The target is aminoglycoside N(6')-acetyltransferase type 1, a bacterial enzyme that inactivates aminoglycoside antibiotics.

Target sequence: MIRKATVQDPPLLARLAMNVWKESSLKELVAEFEQMTKSNDAVAFILFIEDQAVGFAQCQLRHDYVEGTNTSPVGYLEGIFVEKEFRHRGYASELLLKCEDWVKTKGCLQFASDCELDNIDSLAFHLKVGFTEANRMICFTKQL

Starting binder, 80 residues: MTRPEALLLAIHRELSKDAYHFFRRNGFSRQIIRKFSRAADAVYLEALEEVKKAGKLSYEILKDFLDKFLETFLEFLKRR

Backbone model:
Amino acid sequence: MIRKATVQDPPLLARLAMNVWKESSLKELVAEFEQMTKSNDAVAFILFIEDQAVGFAQCQLRHDYVEGTNTSPVGYLEGIFVEKEFRHRGYASELLLKCEDWVKTKGCLQFASDCELDNIDSLAFHLKVGFTEANRMICFTKQL
Amino acid sequence: MTRPEALLLAIHRELSKDAYHFFRRNGFSRQIIRKFSRAADAVYLEALEEVKKAGKLSYEILKDFLDKFLETFLEFLKRR
């Protein structure tokens, strides 16, 4: 089951996001998610299996420069994670679809993301779910 | 969007493009760049509200935006 994150979820989101943002402290991530859950321009979705949070996706609207885009604002995937035991079952794609639906409600025509060049799994995921490589720094876009 | 709003957006995108490429070339992490982008957008959205209220992109509104954008850039430059 996937649901939208609420103001009660920052500690839960931060625990999951430590897997994406490994150089951040838990305290720092909690504070960031507290600000995010109060914003109309950002969202997170949480994946639950048997009442345990096992994944999330976070996205936002961006007005600044985003490689490969020519509309504004665009939706931007900030982070996505699914626990190893639950990967390759379509859950990441379901989380992404929730983000895409949300940014469409905001009027966005494009959806973008990025990853580091040596992150082969992230690259494969992005290409599989419909992104097109926009830059040699592996920045992604998606038409919605 | 109005013409003053479109001009502010164009300025914001040009400045953020230069800042993004600078951070990438100089080895700043993806996470630092992500945080900078969010902070810079917050500065832009504040200036956009001032443009909407005034109906124009006045010198005062533009200067305040540019000062805050620069302050944000300098703050994140220290985080290398």

The target site spans loop residues W21, S24, H63 to E67 and D114 to E116, strand residues R62, Y76 and E78, and helical E28 and E32. The minibinder meets it with helices 1 and 2.

All structures and outcomes here are computed, not measured, so real binding may differ. Each variant is made from the template, the best design so far, and only improvements carry forward. Below, residues belong to the binder unless marked as the target's.

## Variant 1

Problem: What does K35N do in helix 2?

Solution: Predicted binding is about unchanged. K35 forms a salt bridge with target E32, whereas asparagine finds no steady partner, and H21 also loses contact with target Y65. The bridge seems dispensable here.

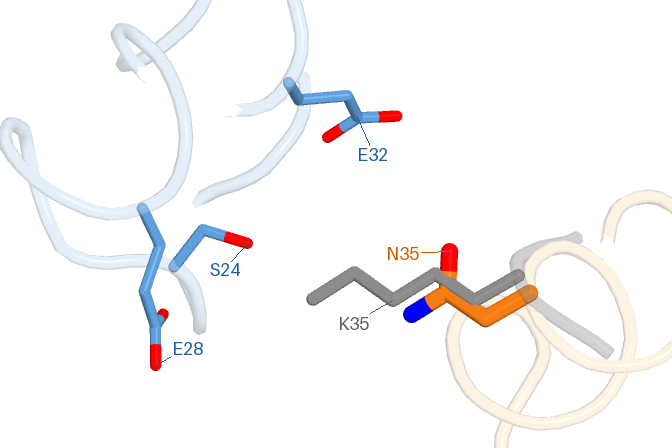
K35N near target S24, E28 and E32, with the old side chain gray, the new orange and target residues blue. Here and below, any dashes link polar atoms that lie close in one sampled model; the discussion ignores those that don't recur across predictions.

## Variant 2

Problem: How does the helix 2 charge reversal R34E fare?

Solution: It is predicted to diminish binding. Arginine rests against target W21 and pairs with target E32 and E78. Glutamate hydrogen-bonds to that tryptophan but sits near target E78 and D114, which probably repel it.

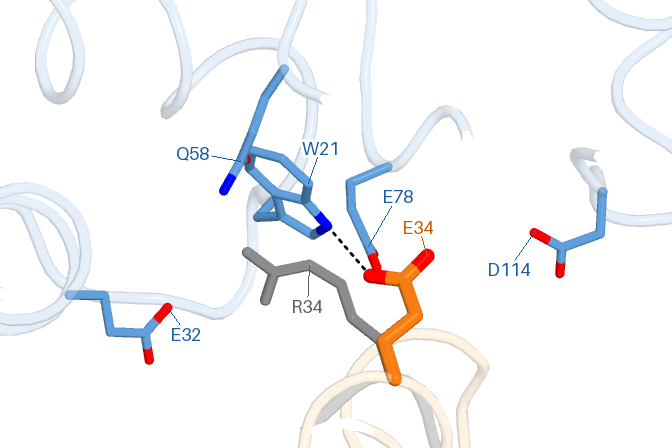
R34E with target W21, E32, E78 and D114.

## Variant 3

Problem: What follows from S16A+K17R in helix 1?

Solution: The variant is expected to be a far weaker binder. S16 touches target D64 and hydrogen-bonds to the backbone of target Y65, against which K17 lies. The variant cannot be placed reliably, so losing the hydroxyl is only a possible cause.

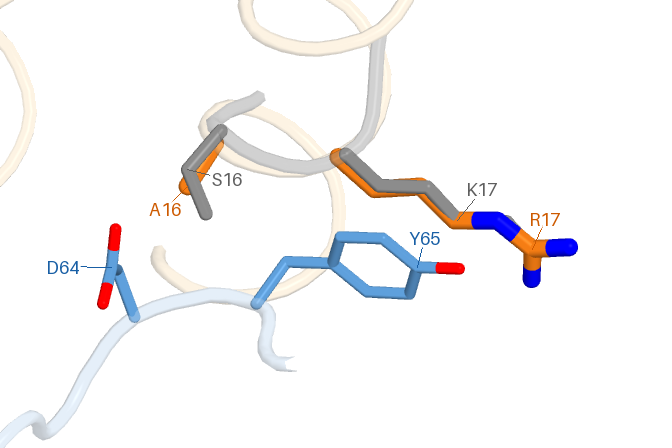
S16A+K17R beside target D64 and Y65.

## Variant 4

Problem: How does R38Y+D41R in helix 2 affect binding?

Solution: Predicted binding diminishes sharply. In the template, R38 pairs with target E78, and D41 hydrogen-bonds to the backbone of target H63 and D64. Both substitutions alter charge and shape, but no dependable complex emerges to explain the loss.

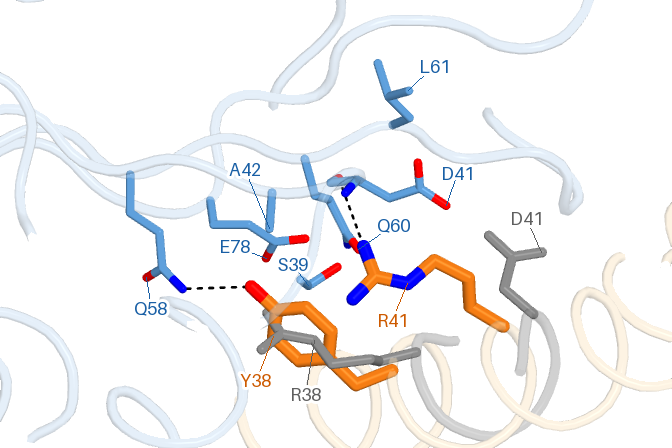
R38Y+D41R near target Q60, L61 and E78.

## Variant 5

Problem: What does Q31R do in helix 2?

Solution: It is predicted to boost binding and joins the template. Like glutamine, arginine lies against target W21 and hydrogen-bonds to target S24. Its longer, positive side chain adds a salt bridge with target E32, the likely source of the gain.

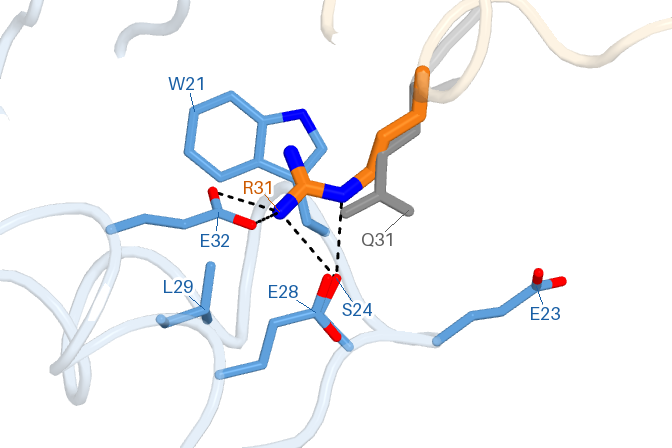
Q31R with target W21, S24 and E32.

## Variant 6

Problem: How does S16V+R30Y, spanning both helices, compare?

Solution: A much weaker binder is expected. Valine lacks the hydroxyl S16 offers the target Y65 backbone, and tyrosine lacks the charge pairing R30 with target D114. The variant's placement is uncertain, and either substitution could be responsible.

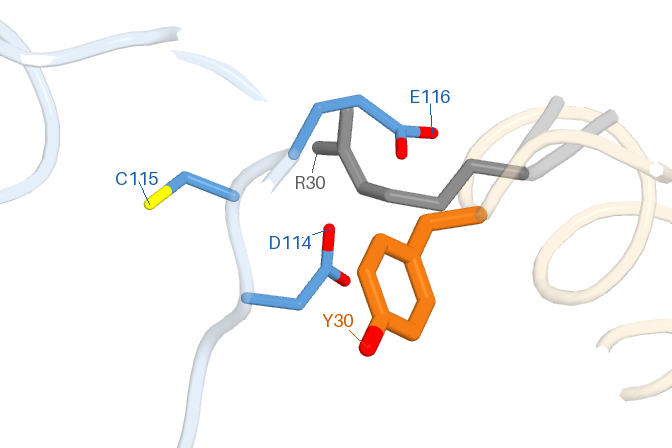
R30Y beside target D114, C115 and E116.

## Variant 7

Problem: What happens with S16F+D41T?

Solution: It is predicted to diminish binding greatly. S16 and D41 both hydrogen-bond to the backbone of target H63 to Y65. Phenylalanine may crowd this loop and threonine may fall short of it, though no reliable modelled complex confirms either.

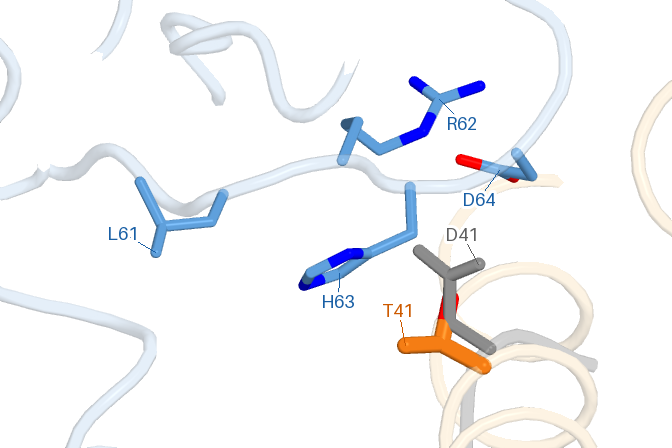
D41T near target R62, H63 and D64.

## Variant 8

Problem: What does Y20Q do in helix 1?

Solution: Expected binding stays similar, so the template keeps Y20. Tyrosine packs against target Y65, while glutamine hydrogen-bonds to that residue's backbone and to target D64. Polar contacts appear to offset the lost ring.

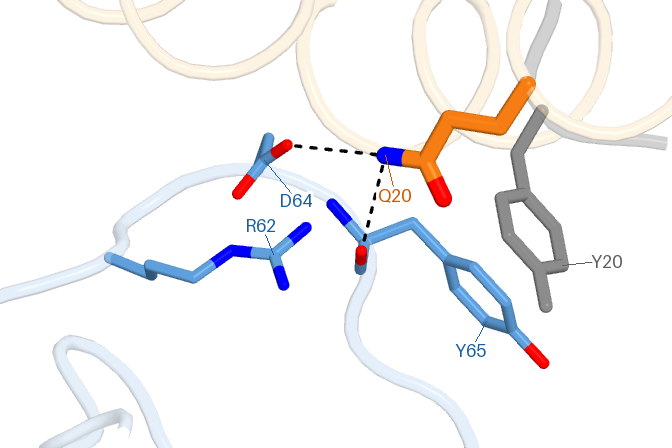
Y20Q with target R62, D64 and Y65.

## Variant 9

Problem: How does R13K+F22S in helix 1 fare?

Solution: This variant is expected to be a stronger binder and becomes the template. R13 hydrogen-bonds to the target D64 backbone; lysine keeps that bond, packs there and also bonds to the target H63 backbone. Neither F22 nor S22 steadily touches the target. Lysine's fit may explain the gain, but its effect is not isolated.

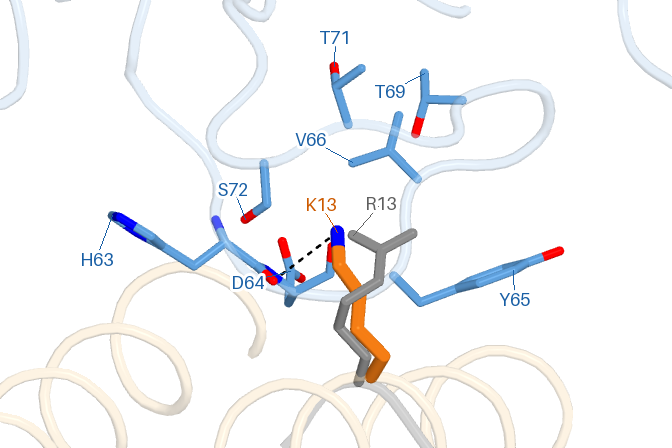
R13K beside target H63, D64 and Y65.

## Variant 10

Problem: What is the effect of S37V in helix 2?

Solution: Binding is predicted to diminish steeply. Serine hydrogen-bonds to target R62 and D64, whereas valine merely rests against them, and S16 loses its bond to target Y65. These charged neighbours apparently need a polar partner.

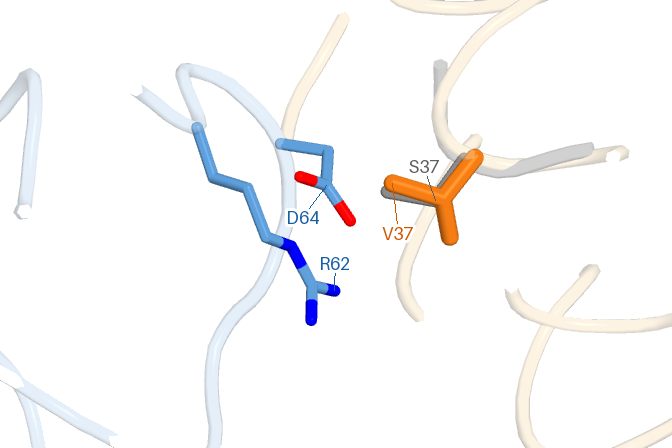
S37V with target R62 and D64.

## Variant 11

Problem: What comes of R31K+L45G in helix 2?

Solution: A weaker binder is expected. Lysine keeps the hydrogen bond to target S24, but leaves target W21 and pairs with target E28 instead of E32. Glycine removes leucine's packing against target H63 and may loosen the helix. Either substitution could matter.

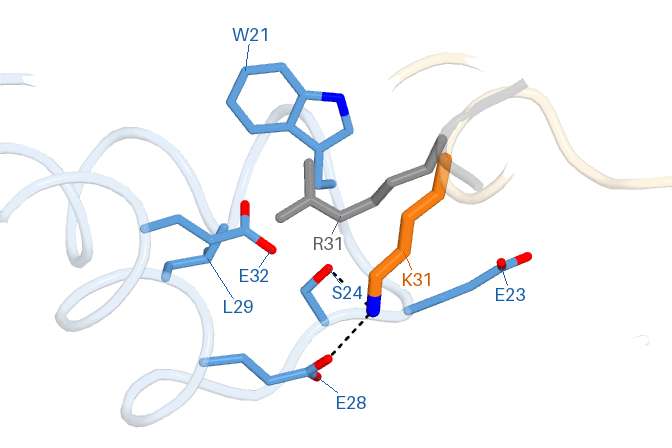
R31K near target W21, S24, E28 and E32.

## Variant 12

Problem: How does K13A+R31M compare with the template?

Solution: It is expected to be a far weaker binder. Alanine loses lysine's bonds to the target H63 and D64 backbone. Methionine still touches target W21 but gives up target S24 and E32, while R38 loses its bridge to target E78. Packing alone seems a poor replacement.

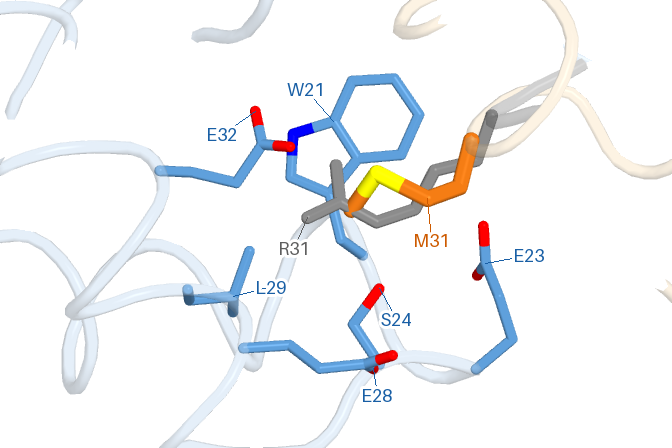
R31M with target W21, S24 and E32.

## Variant 13

Problem: What does R34Q+K35P do in helix 2?

Solution: The pair is predicted to diminish binding severely. Glutamine trades arginine's salt bridge with target E78 for hydrogen bonding. Proline removes the bridges K35 now makes with target E28 and E32, and may also distort the helix.

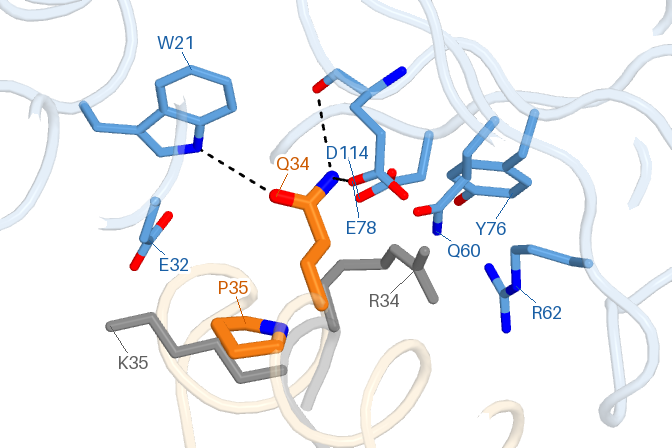
R34Q+K35P near target E32, Y76 and E78.

## Variant 14

Problem: What follows from K13R+R31S?

Solution: Predicted binding diminishes. Arginine at 13 bonds to the target backbone at D64 but no longer at H63. Serine seems too short for R31's contacts with target W21, S24 and E32, and only grazes target E23.

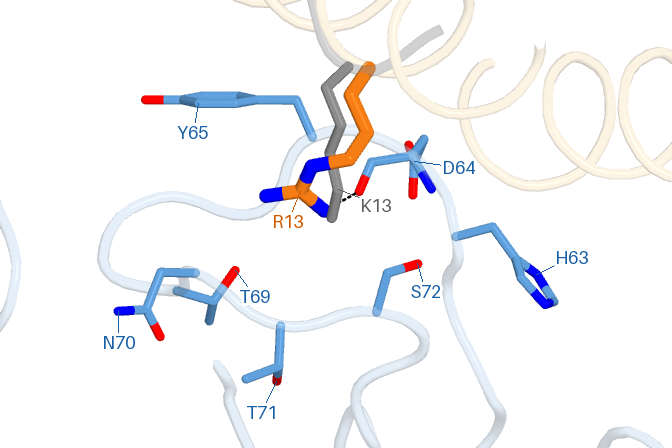
K13R beside target H63, D64 and Y65.

## Variant 15

Problem: How does R30L+R34H in helix 2 fare?

Solution: Predicted binding holds roughly steady, and the template stays. Salt bridges to target D114 and E78 disappear. However, leucine lies along target D114 to E116 and makes a backbone hydrogen bond to the latter, while histidine hydrogen-bonds to target Y76 and D114. These contacts plausibly compensate.

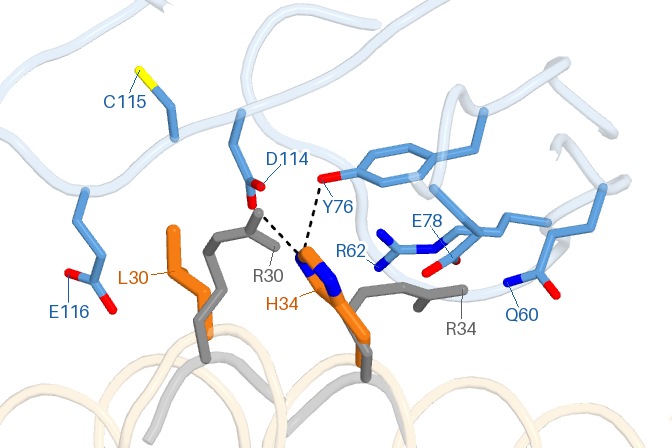
R30L+R34H with target Y76, E78, D114 and E116.

## Variant 16

Problem: What happens with R31P+R34I in helix 2?

Solution: The variant is expected to be a weaker binder. Proline loses R31's hold on target W21, S24 and E32. Isoleucine still meets target Y76 but cannot pair with target E78. Nothing appears to replace the lost polar contacts.

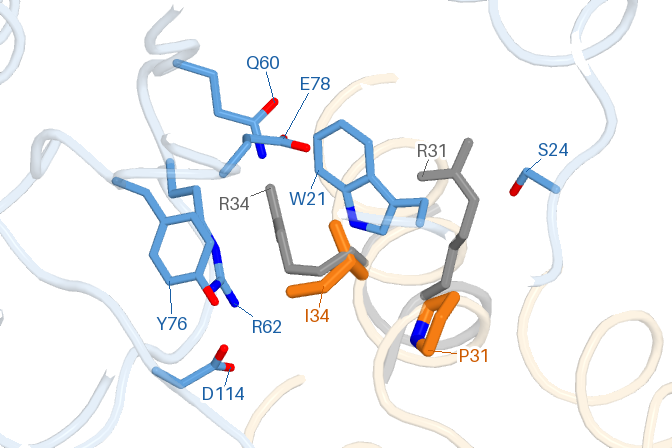
R31P+R34I near target W21, S24, Y76 and E78.

## Variant 17

Problem: What does Y20Q+H21Y do in helix 1?

Solution: It is predicted to boost binding, and both substitutions are kept. Glutamine again exchanges ring packing for hydrogen bonds to target D64 and Y65. Where H21 only brushes target Y65, tyrosine packs against it and hydrogen-bonds to target E67. Y20Q alone is neutral on an earlier template, suggesting that H21Y or the combination supplies the gain.

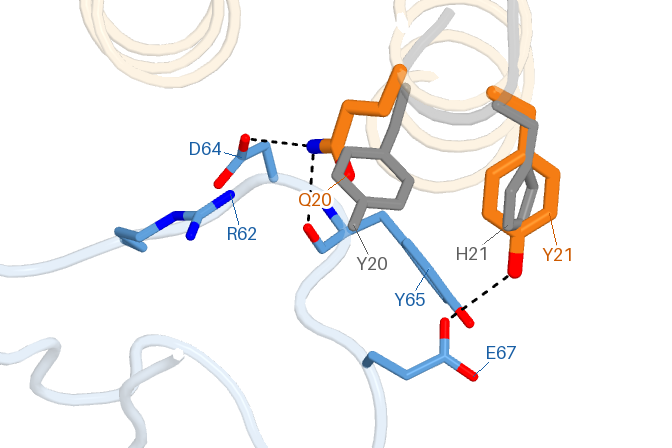
Y20Q+H21Y with target D64, Y65 and E67.

## What the predictions favor

The best design carries R13K+Y20Q+H21Y+F22S+Q31R. Its interface is confidently modelled, and it is expected to be a far stronger binder than the start.

Final sequence: MTRPEALLLAIHKELSKDAQYSFRRNGFSRRIIRKFSRAADAVYLEALEEVKKAGKLSYEILKDFLDKFLETFLEFLKRR

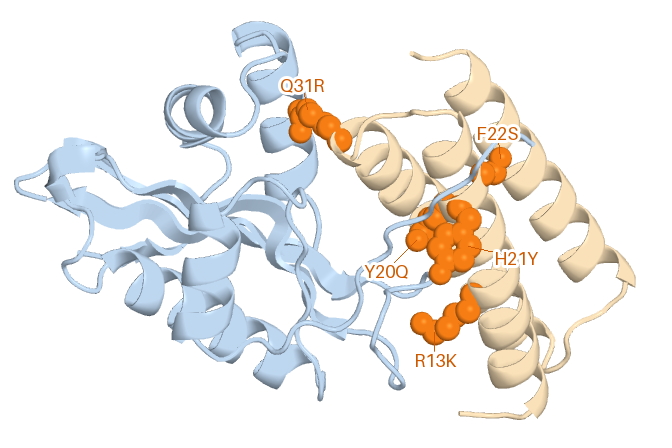
The final complex, with the target pale blue, the binder pale orange and substituted side chains as orange spheres.

The predictions favor hydrogen bonding along target R62 to Y65, through K13, S16, Q20, S37 and D41. The case for a small hydroxyl side chain is clearest at 37, since S16 and D41 change only alongside other residues. H12, Y44 and L45 pack around target H63, while tyrosine at 21 suits target Y65 and E67.

At 31, arginine is favored, combining packing against target W21 with polar contacts to target S24 and E32. Positions 30, 34 and 35 also face acidic residues, yet tolerate some uncharged replacements, as in K35N and R30L+R34H.

The predictions argue against an acid at 34 and valine at 37. Less directly, paired substitutions warn against nonpolar residues at 16, replacing D41, and proline in helix 2.